Mutating a minibinder against ribosomal protein uL23

The target is the large ribosomal subunit protein uL23 from a Legionellales bacterium.

Target sequence: MTSIKNEQLLCAIIAPHVTEKTMKLSENNIHVFKVQMSATKPQISKACEFIYGAQPTSVKTMTYKPVAKRNMRGFKTEKRYKKAVVRFSESVTIDINKKVSEE

Starting binder: SDEEDAAVFAAAVSAANIAIYEVEQKGGKGASPEEVERLIRKLDYFQRRAEKRLREAGNEELLKLAKKIFRRAKRKIRRLANQ

Co-folded model of the target and the binder:
């Protein structure tokens, strides 16, 4: 019951955010993720290190409103979302799939 | 400490979410049995790492939750691949 809710609260990264714009950013070792509103920069950094095997050189977070119009009724602030822009020093993190296959 | 344990758990959940997203992006058209197997193996790798750290910390609560989360993630990946 409440344990499922606690699982969600402990999650930092929800999903990669992939668009044509962010795909171009990945060529420069910049990756964008959708993250929990409660996620902090240290949490996001640790998650990336765990997943990709390299510590990010920078993590920026940004909070977005889903709709800025006056007809937002009761949908609301709970549809706000947060993104993290994570930079790595090299493309080594993209090669994590190579490390998994070599093992 | 409880804070370090929570960080390990959050990273493991994040890894599971990314694996699910990869299958969702393929929408079944690129989710071949070989690719699903590869993702399951990747999840097993992350699961073993997270469980090892949680077991060494003696955190039975988060250990049980990690097992549940990874079981659910693997089930979801297999379900998405069958669509």
């Amino acid at each position: 019951m409440t344990s499922i809710k606690n699982e969600q609260l402990l999650c930092a990264i929800i999903a990669p955010h992939v668009t044509e714009k962010t795909m171009k950013l990945s060529e420069n070792n910049i990756h964008v993720f959708k993250v929990q509103m409660s996620a902090t920069k240290p949490q996001i950094s640790k998650a990336c290190e765990f997943i990709y095997g390299a510590q990010p050189t920078s993590v920026k977070t940004m909070t977005y409103k889903p709709v800025a119009k006056r007809n937002m009724r009761g949908f609301k602030t709970e549809k706000r979302y947060k993104k993290a822009v994570v930079r790595f020093s090299e493309s080594v993190t993209i090669d994590i799939n190579k490390k998994v296959s070599e093992e | 400490s409880d804070e370090e344990d929570a960080a390990v758990f959050a990273a493991a959940v994040s890894a599971a979410n990314i694996a699910i997203y990869e299958v969702e992006q393929k929408g079944g058209k690129g989710a071949s049995p070989e690719e699903v197997e590869r993702l399951i193996r990747k999840l097993d790798y992350f699961q073993r790492r997270a469980e090892k750290r949680l077991r060494e910390a003696g955190n039975e609560e988060l250990l049980k939750l990690a097992k549940k989360i990874f079981r659910r993630a693997k089930r979801k990946i297999r379900r998405l691949a069958n669509q």

All structures and binding outcomes here are predictions from modelled interfaces, not measurements.

The first step is Y45->R in the binder's second helix, where the tyrosine has no steady contact with the target. For binding, the mutation is predicted to be harmful. The variant cannot be placed reliably on the target, so contacts offer no explanation, and the starting design remains the parent.

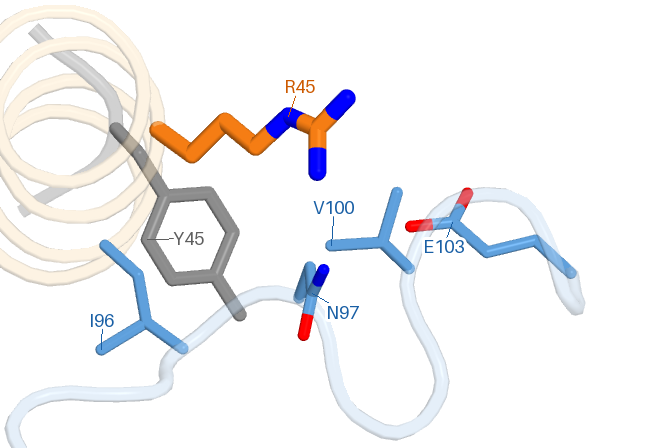
Y45->R near target I96, N97, V100 and E103, with the old side chain gray, the new one orange and the target's residues blue. Only one of the repeated predictions is pictured each time, with dashes for its possible hydrogen bonds; the description keeps to bonds found in a majority of the models.

Next, F9->R in the first helix is paired with L65->Y in the third. F9 rests against target L10, and L65 against target E7. With this pair, affinity will probably decrease. The binding pose is uncertain. Putting a charge beside a leucine could be costly, but neither mutation is tested alone.

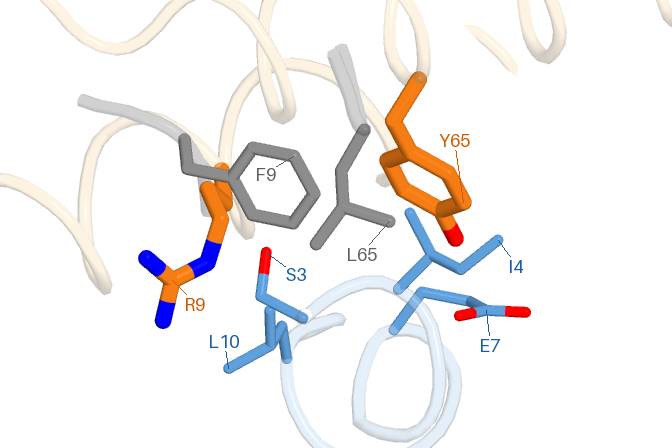
F9->R and L65->Y with target S3, I4, E7 and L10.

A15->V and R49->Y come together. Binder A15 touches target I51, while R49 lies against target F50 and hydrogen-bonds to its backbone. According to the prediction, this variant binds worse than the parent. Again no dependable pose emerges. Valine may crowd a snug site, or tyrosine may fail to replace the hydrogen bond.

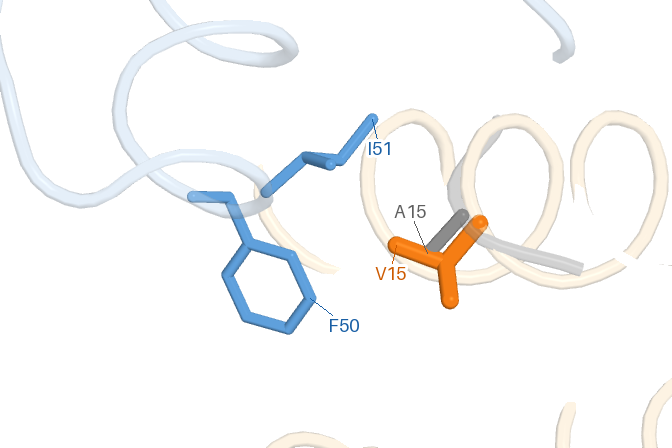
A15->V, laid onto the parent's pose, with target F50 and I51.

A10->M lengthens a first-helix side chain that touches only target C11. Set against the parent, its predicted affinity comes out ahead. Methionine reaches target L10, C11, A12 and Q43, and binder Y45 picks up target E103. The flexible, nonpolar chain probably covers surface that alanine leaves bare. This variant becomes the parent.

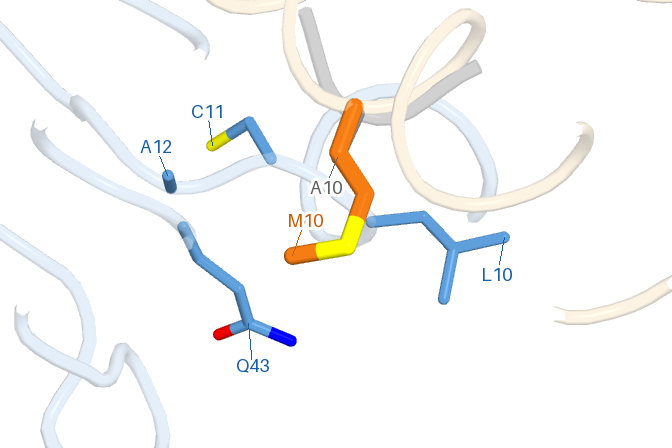
A10->M with target L10, C11, A12 and Q43.

F9->Y adds a hydroxyl to the binder ring beside target L10. Carrying it, the binder is probably no different in strength from the parent. Tyrosine keeps the L10 contact, although binder Y45 loses target E103. Either ring seems adequate here, and F9 stays.

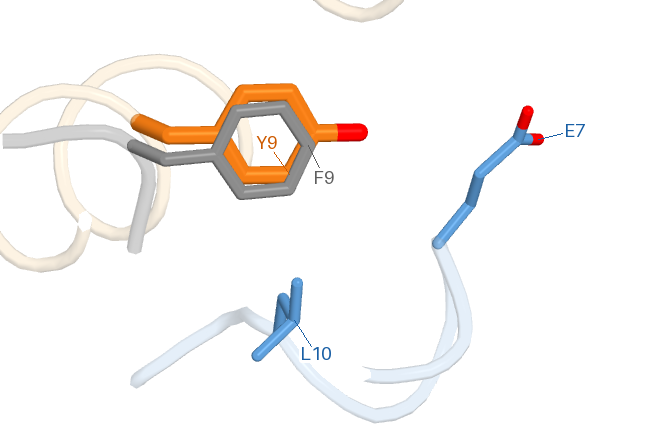
F9->Y with target E7 and L10.

R53->L replaces a second-helix arginine that only grazes target F50. For this variant, the interface is predicted to bind better. Leucine makes no steady contact at this stage, and binder Y45 loses a contact with target V100, so the contacts do not explain the gain. Removing a charge near an aromatic ring may help. L53 is carried forward.

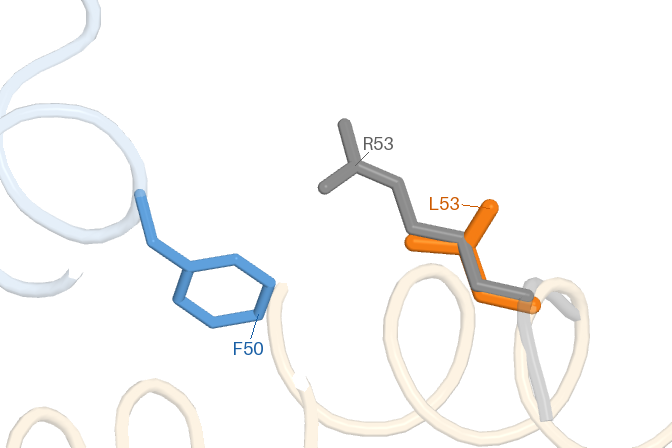
R53->L with target F50.

The next step combines K42->Q and R49->K in the second helix. In this parent, K42 has no steady partner, and R49 still packs and hydrogen-bonds at target F50. The pair is predicted to benefit binding. Q42 settles against target I94 and I96, K49 preserves both of arginine's interactions, and binder A50 now meets target F50. Neutral glutamine may suit the isoleucines better than lysine does, though the credit cannot be divided. Both mutations enter the parent.

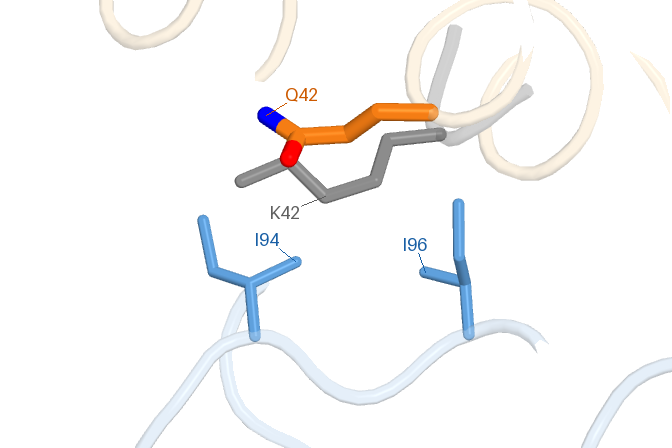
K42->Q with target I94 and I96.

V13->G is then tried with Q42->L. Binder V13 contacts target Q8 and C11, and Q42 contacts target I94 and I96. With these mutations, affinity will probably drop. Glycine hardly reaches C11, leucine retains only I96, and binder A7 loses target K46. Both sites give up packing, and glycine may also loosen the first helix, so either could be responsible. The parent is unchanged.

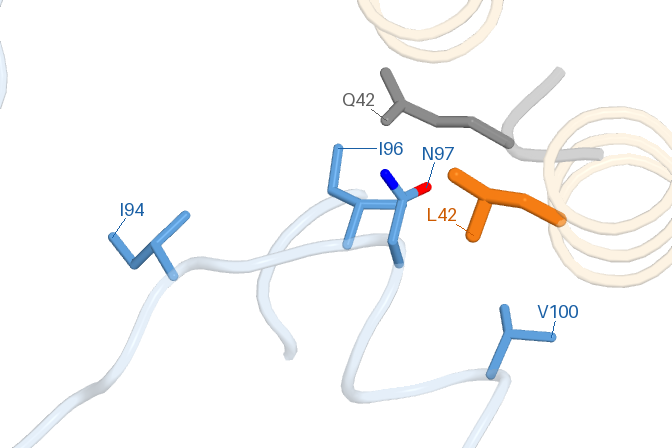
Q42->L with target I94, I96, N97 and V100.

E4->D shortens an acidic residue near the binder's N-terminus that has no lasting target contact. The prediction has this variant binding no differently from the parent. Aspartate finds no partner either, as might be expected for a position outside the interface. E4 stays.

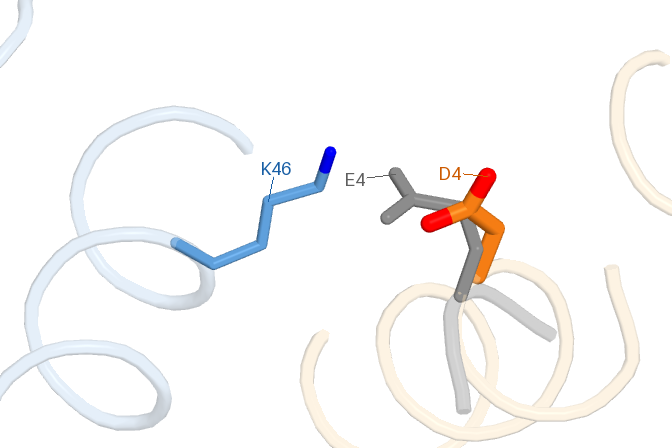
E4->D with target K46.

A50->G removes the methyl group that the binder's second helix sets against target F50. Predicted affinity comes out even with the parent's. Glycine only brushes the ring, and binder L65 loses target E7, so these contacts appear to contribute little. Alanine is retained.

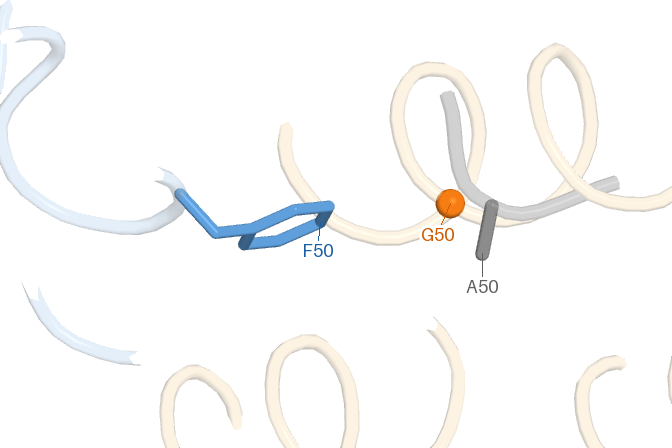
A50->G with target F50.

A50->P revisits that contact with target F50, together with E4->D at the unengaged position. Carrying both, the binder is probably far weaker than the parent. It has no reliable pose. Because E4->D alone is neutral, proline is the likely cause: it lacks the backbone amide hydrogen a helix needs and may distort the second helix. The pair is dropped.

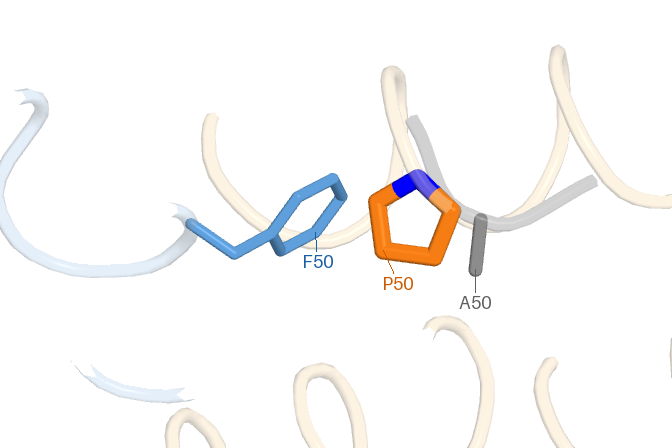
A50->P with target F50.

R48->Q changes a second-helix arginine that just skims target V100. The modelled interface binds no differently. Glutamine has no steady contact, suggesting that neither the charge nor the reach of R48 matters much. The parent stands.

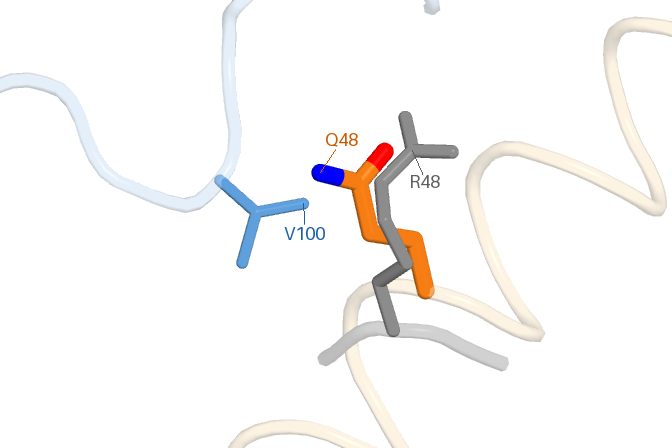
R48->Q with target V100.

A7->M and Y21->W enlarge residues toward opposite ends of the first helix. A7 touches target K46, and Y21 lies on target A15, P16 and V18. For binding, the combination is predicted to be beneficial. M7 spans target P42, Q43 and K46, W21 keeps the tyrosine's partners, and binder K52 gains target V100 and S101. Both larger side chains plausibly bury more surface, but their effects are not separated. This variant becomes the parent.

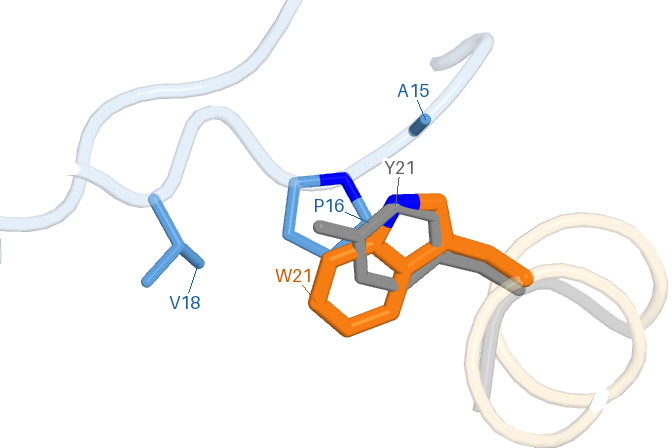
Y21->W with target A15, P16 and V18.

S14->L alters the middle of the first helix, where serine sits against target I13 and hydrogen-bonds to the backbone of target A12 and I13. With leucine here, affinity will probably fall sharply. No trustworthy pose remains. Leucine's side chain cannot form those bonds and is probably too bulky for so close an approach to the target backbone. S14 is kept.

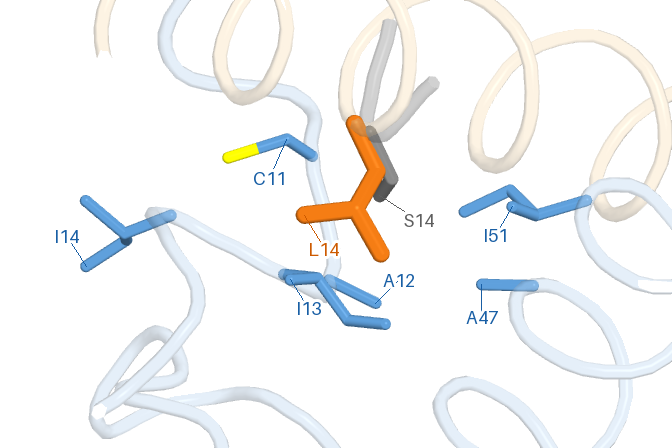
S14->L, laid onto the parent's pose, with target C11, A12, I13, I14, A47 and I51.

L65->M changes a third-helix leucine that now only grazes target I4. According to the prediction, the variant binds about as well as the parent. Methionine has no steady partner, and binder I18 loses target I13. Position 65 seems peripheral, and leucine remains.

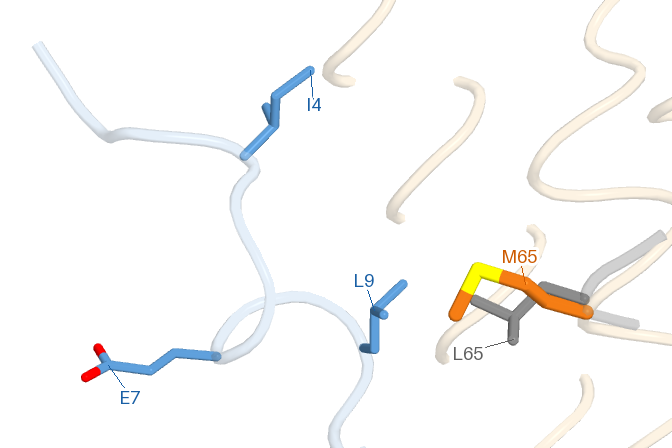
L65->M with target I4, E7 and L9.

Y45->R returns alongside K68->R. In the current parent, Y45 packs against target I96 and V100, and third-helix K68 against target I4. The variant's predicted affinity comes out behind. R68 forms a salt bridge with target E7, but R45 has no steady contact. Binder Q42 and F46 also lose target I94, and K52 loses target V100. The salt bridge apparently cannot offset this thinner packing, and neither mutation is kept.

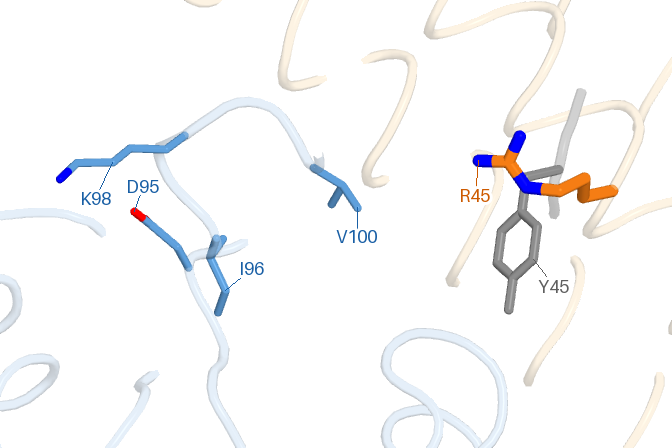
Y45->R with target D95, I96, K98 and V100.

I69->L reshapes a third-helix residue in faint contact with target E7 and Q8. Carrying it, the binder is probably neither stronger nor weaker. Leucine packs against E7, binder R41 reaches target I96, and K52 hydrogen-bonds to the backbone of target S101. Extra contacts in a model need not raise predicted affinity, and I69 stays.

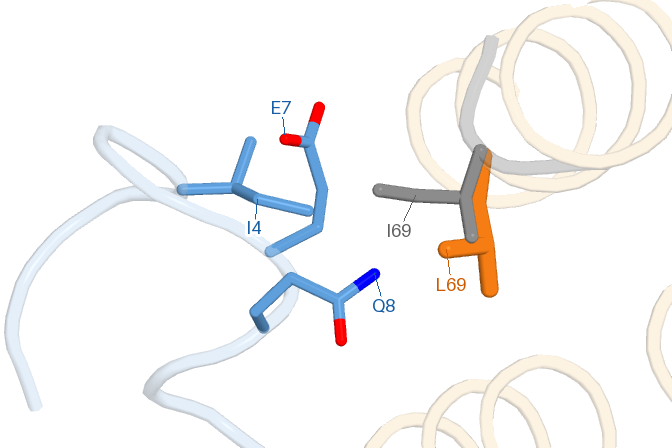
I69->L with target I4, E7 and Q8.

Y45->R is now made alone, removing the ring that lies on target I96 and V100. The interface is predicted to bind worse. Arginine again finds no steady partner, Q42 loses target I94 and I96, and F46 loses I94. This mutation is thus unfavorable without K68->R. Since it also hurts the starting design, where Y45 has no steady contact, the tyrosine may help seat the second helix, or the added charge may be unwelcome near this nonpolar patch. Y45 remains.

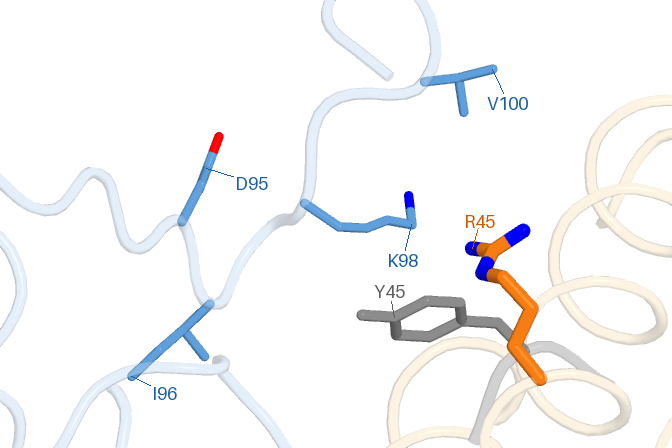
Y45->R with target D95, I96, K98 and V100.

V8->T is paired with G27->A. Binder V8 lightly touches target K46, and G27 sits in a loop with no steady target contact. For predicted binding, the pair is inconsequential. T8 keeps the faint contact and A27 makes none, while binder I18 loses target I13. Both sites seem marginal to the interface, and the parent is retained.

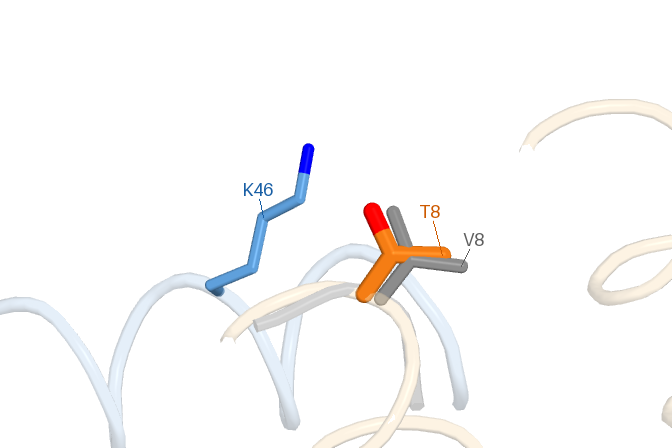
V8->T with target K46.

The best design overall carries A7->M, A10->M, Y21->W, K42->Q, R49->K and R53->L. It is predicted to bind far better than the starting design, with a confidently modelled interface.

Final binder: SDEEDAMVFMAAVSAANIAIWEVEQKGGKGASPEEVERLIRQLDYFQRKAEKLLREAGNEELLKLAKKIFRRAKRKIRRLANQ

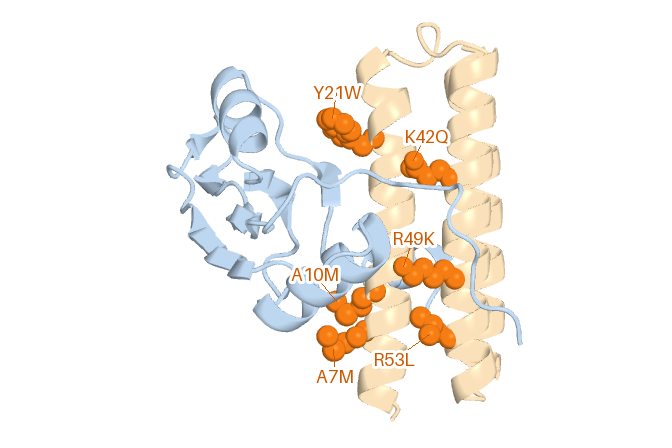
The final complex, with the target pale blue, the binder pale orange and the side chains that differ from the start as orange spheres.

The predictions favor a binder whose first two helices carry the interface. On the first, they favor a long nonpolar side chain at position 10, where methionine covers target L10 to A12 and Q43, and either phenylalanine or tyrosine at 9. Methionine at 7 and tryptophan at 21 are favored as a pair. Position 14 appears to need a small hydrogen-bonding residue, as S14 and N17 both engage the target backbone at I13.

Target F50 and I51 form a nonpolar center, surrounded in the final model by binder A11, A12, A15, I18, F46, A50 and L53. Here the predictions favor leucine over arginine at 53, and a residue at 49, such as lysine, that can hydrogen-bond to the F50 backbone. Beside target I94, I96 and V100, they favor tyrosine at 45 and glutamine at 42, the latter introduced together with K49. Conservative changes in the third helix make little predicted difference.

The predictions argue against bulk at 14, arginine at 45 and proline within the second helix. They also disfavor F9->R with L65->Y, A15->V with R49->Y, and V13->G with Q42->L, without showing which member of each pair is responsible.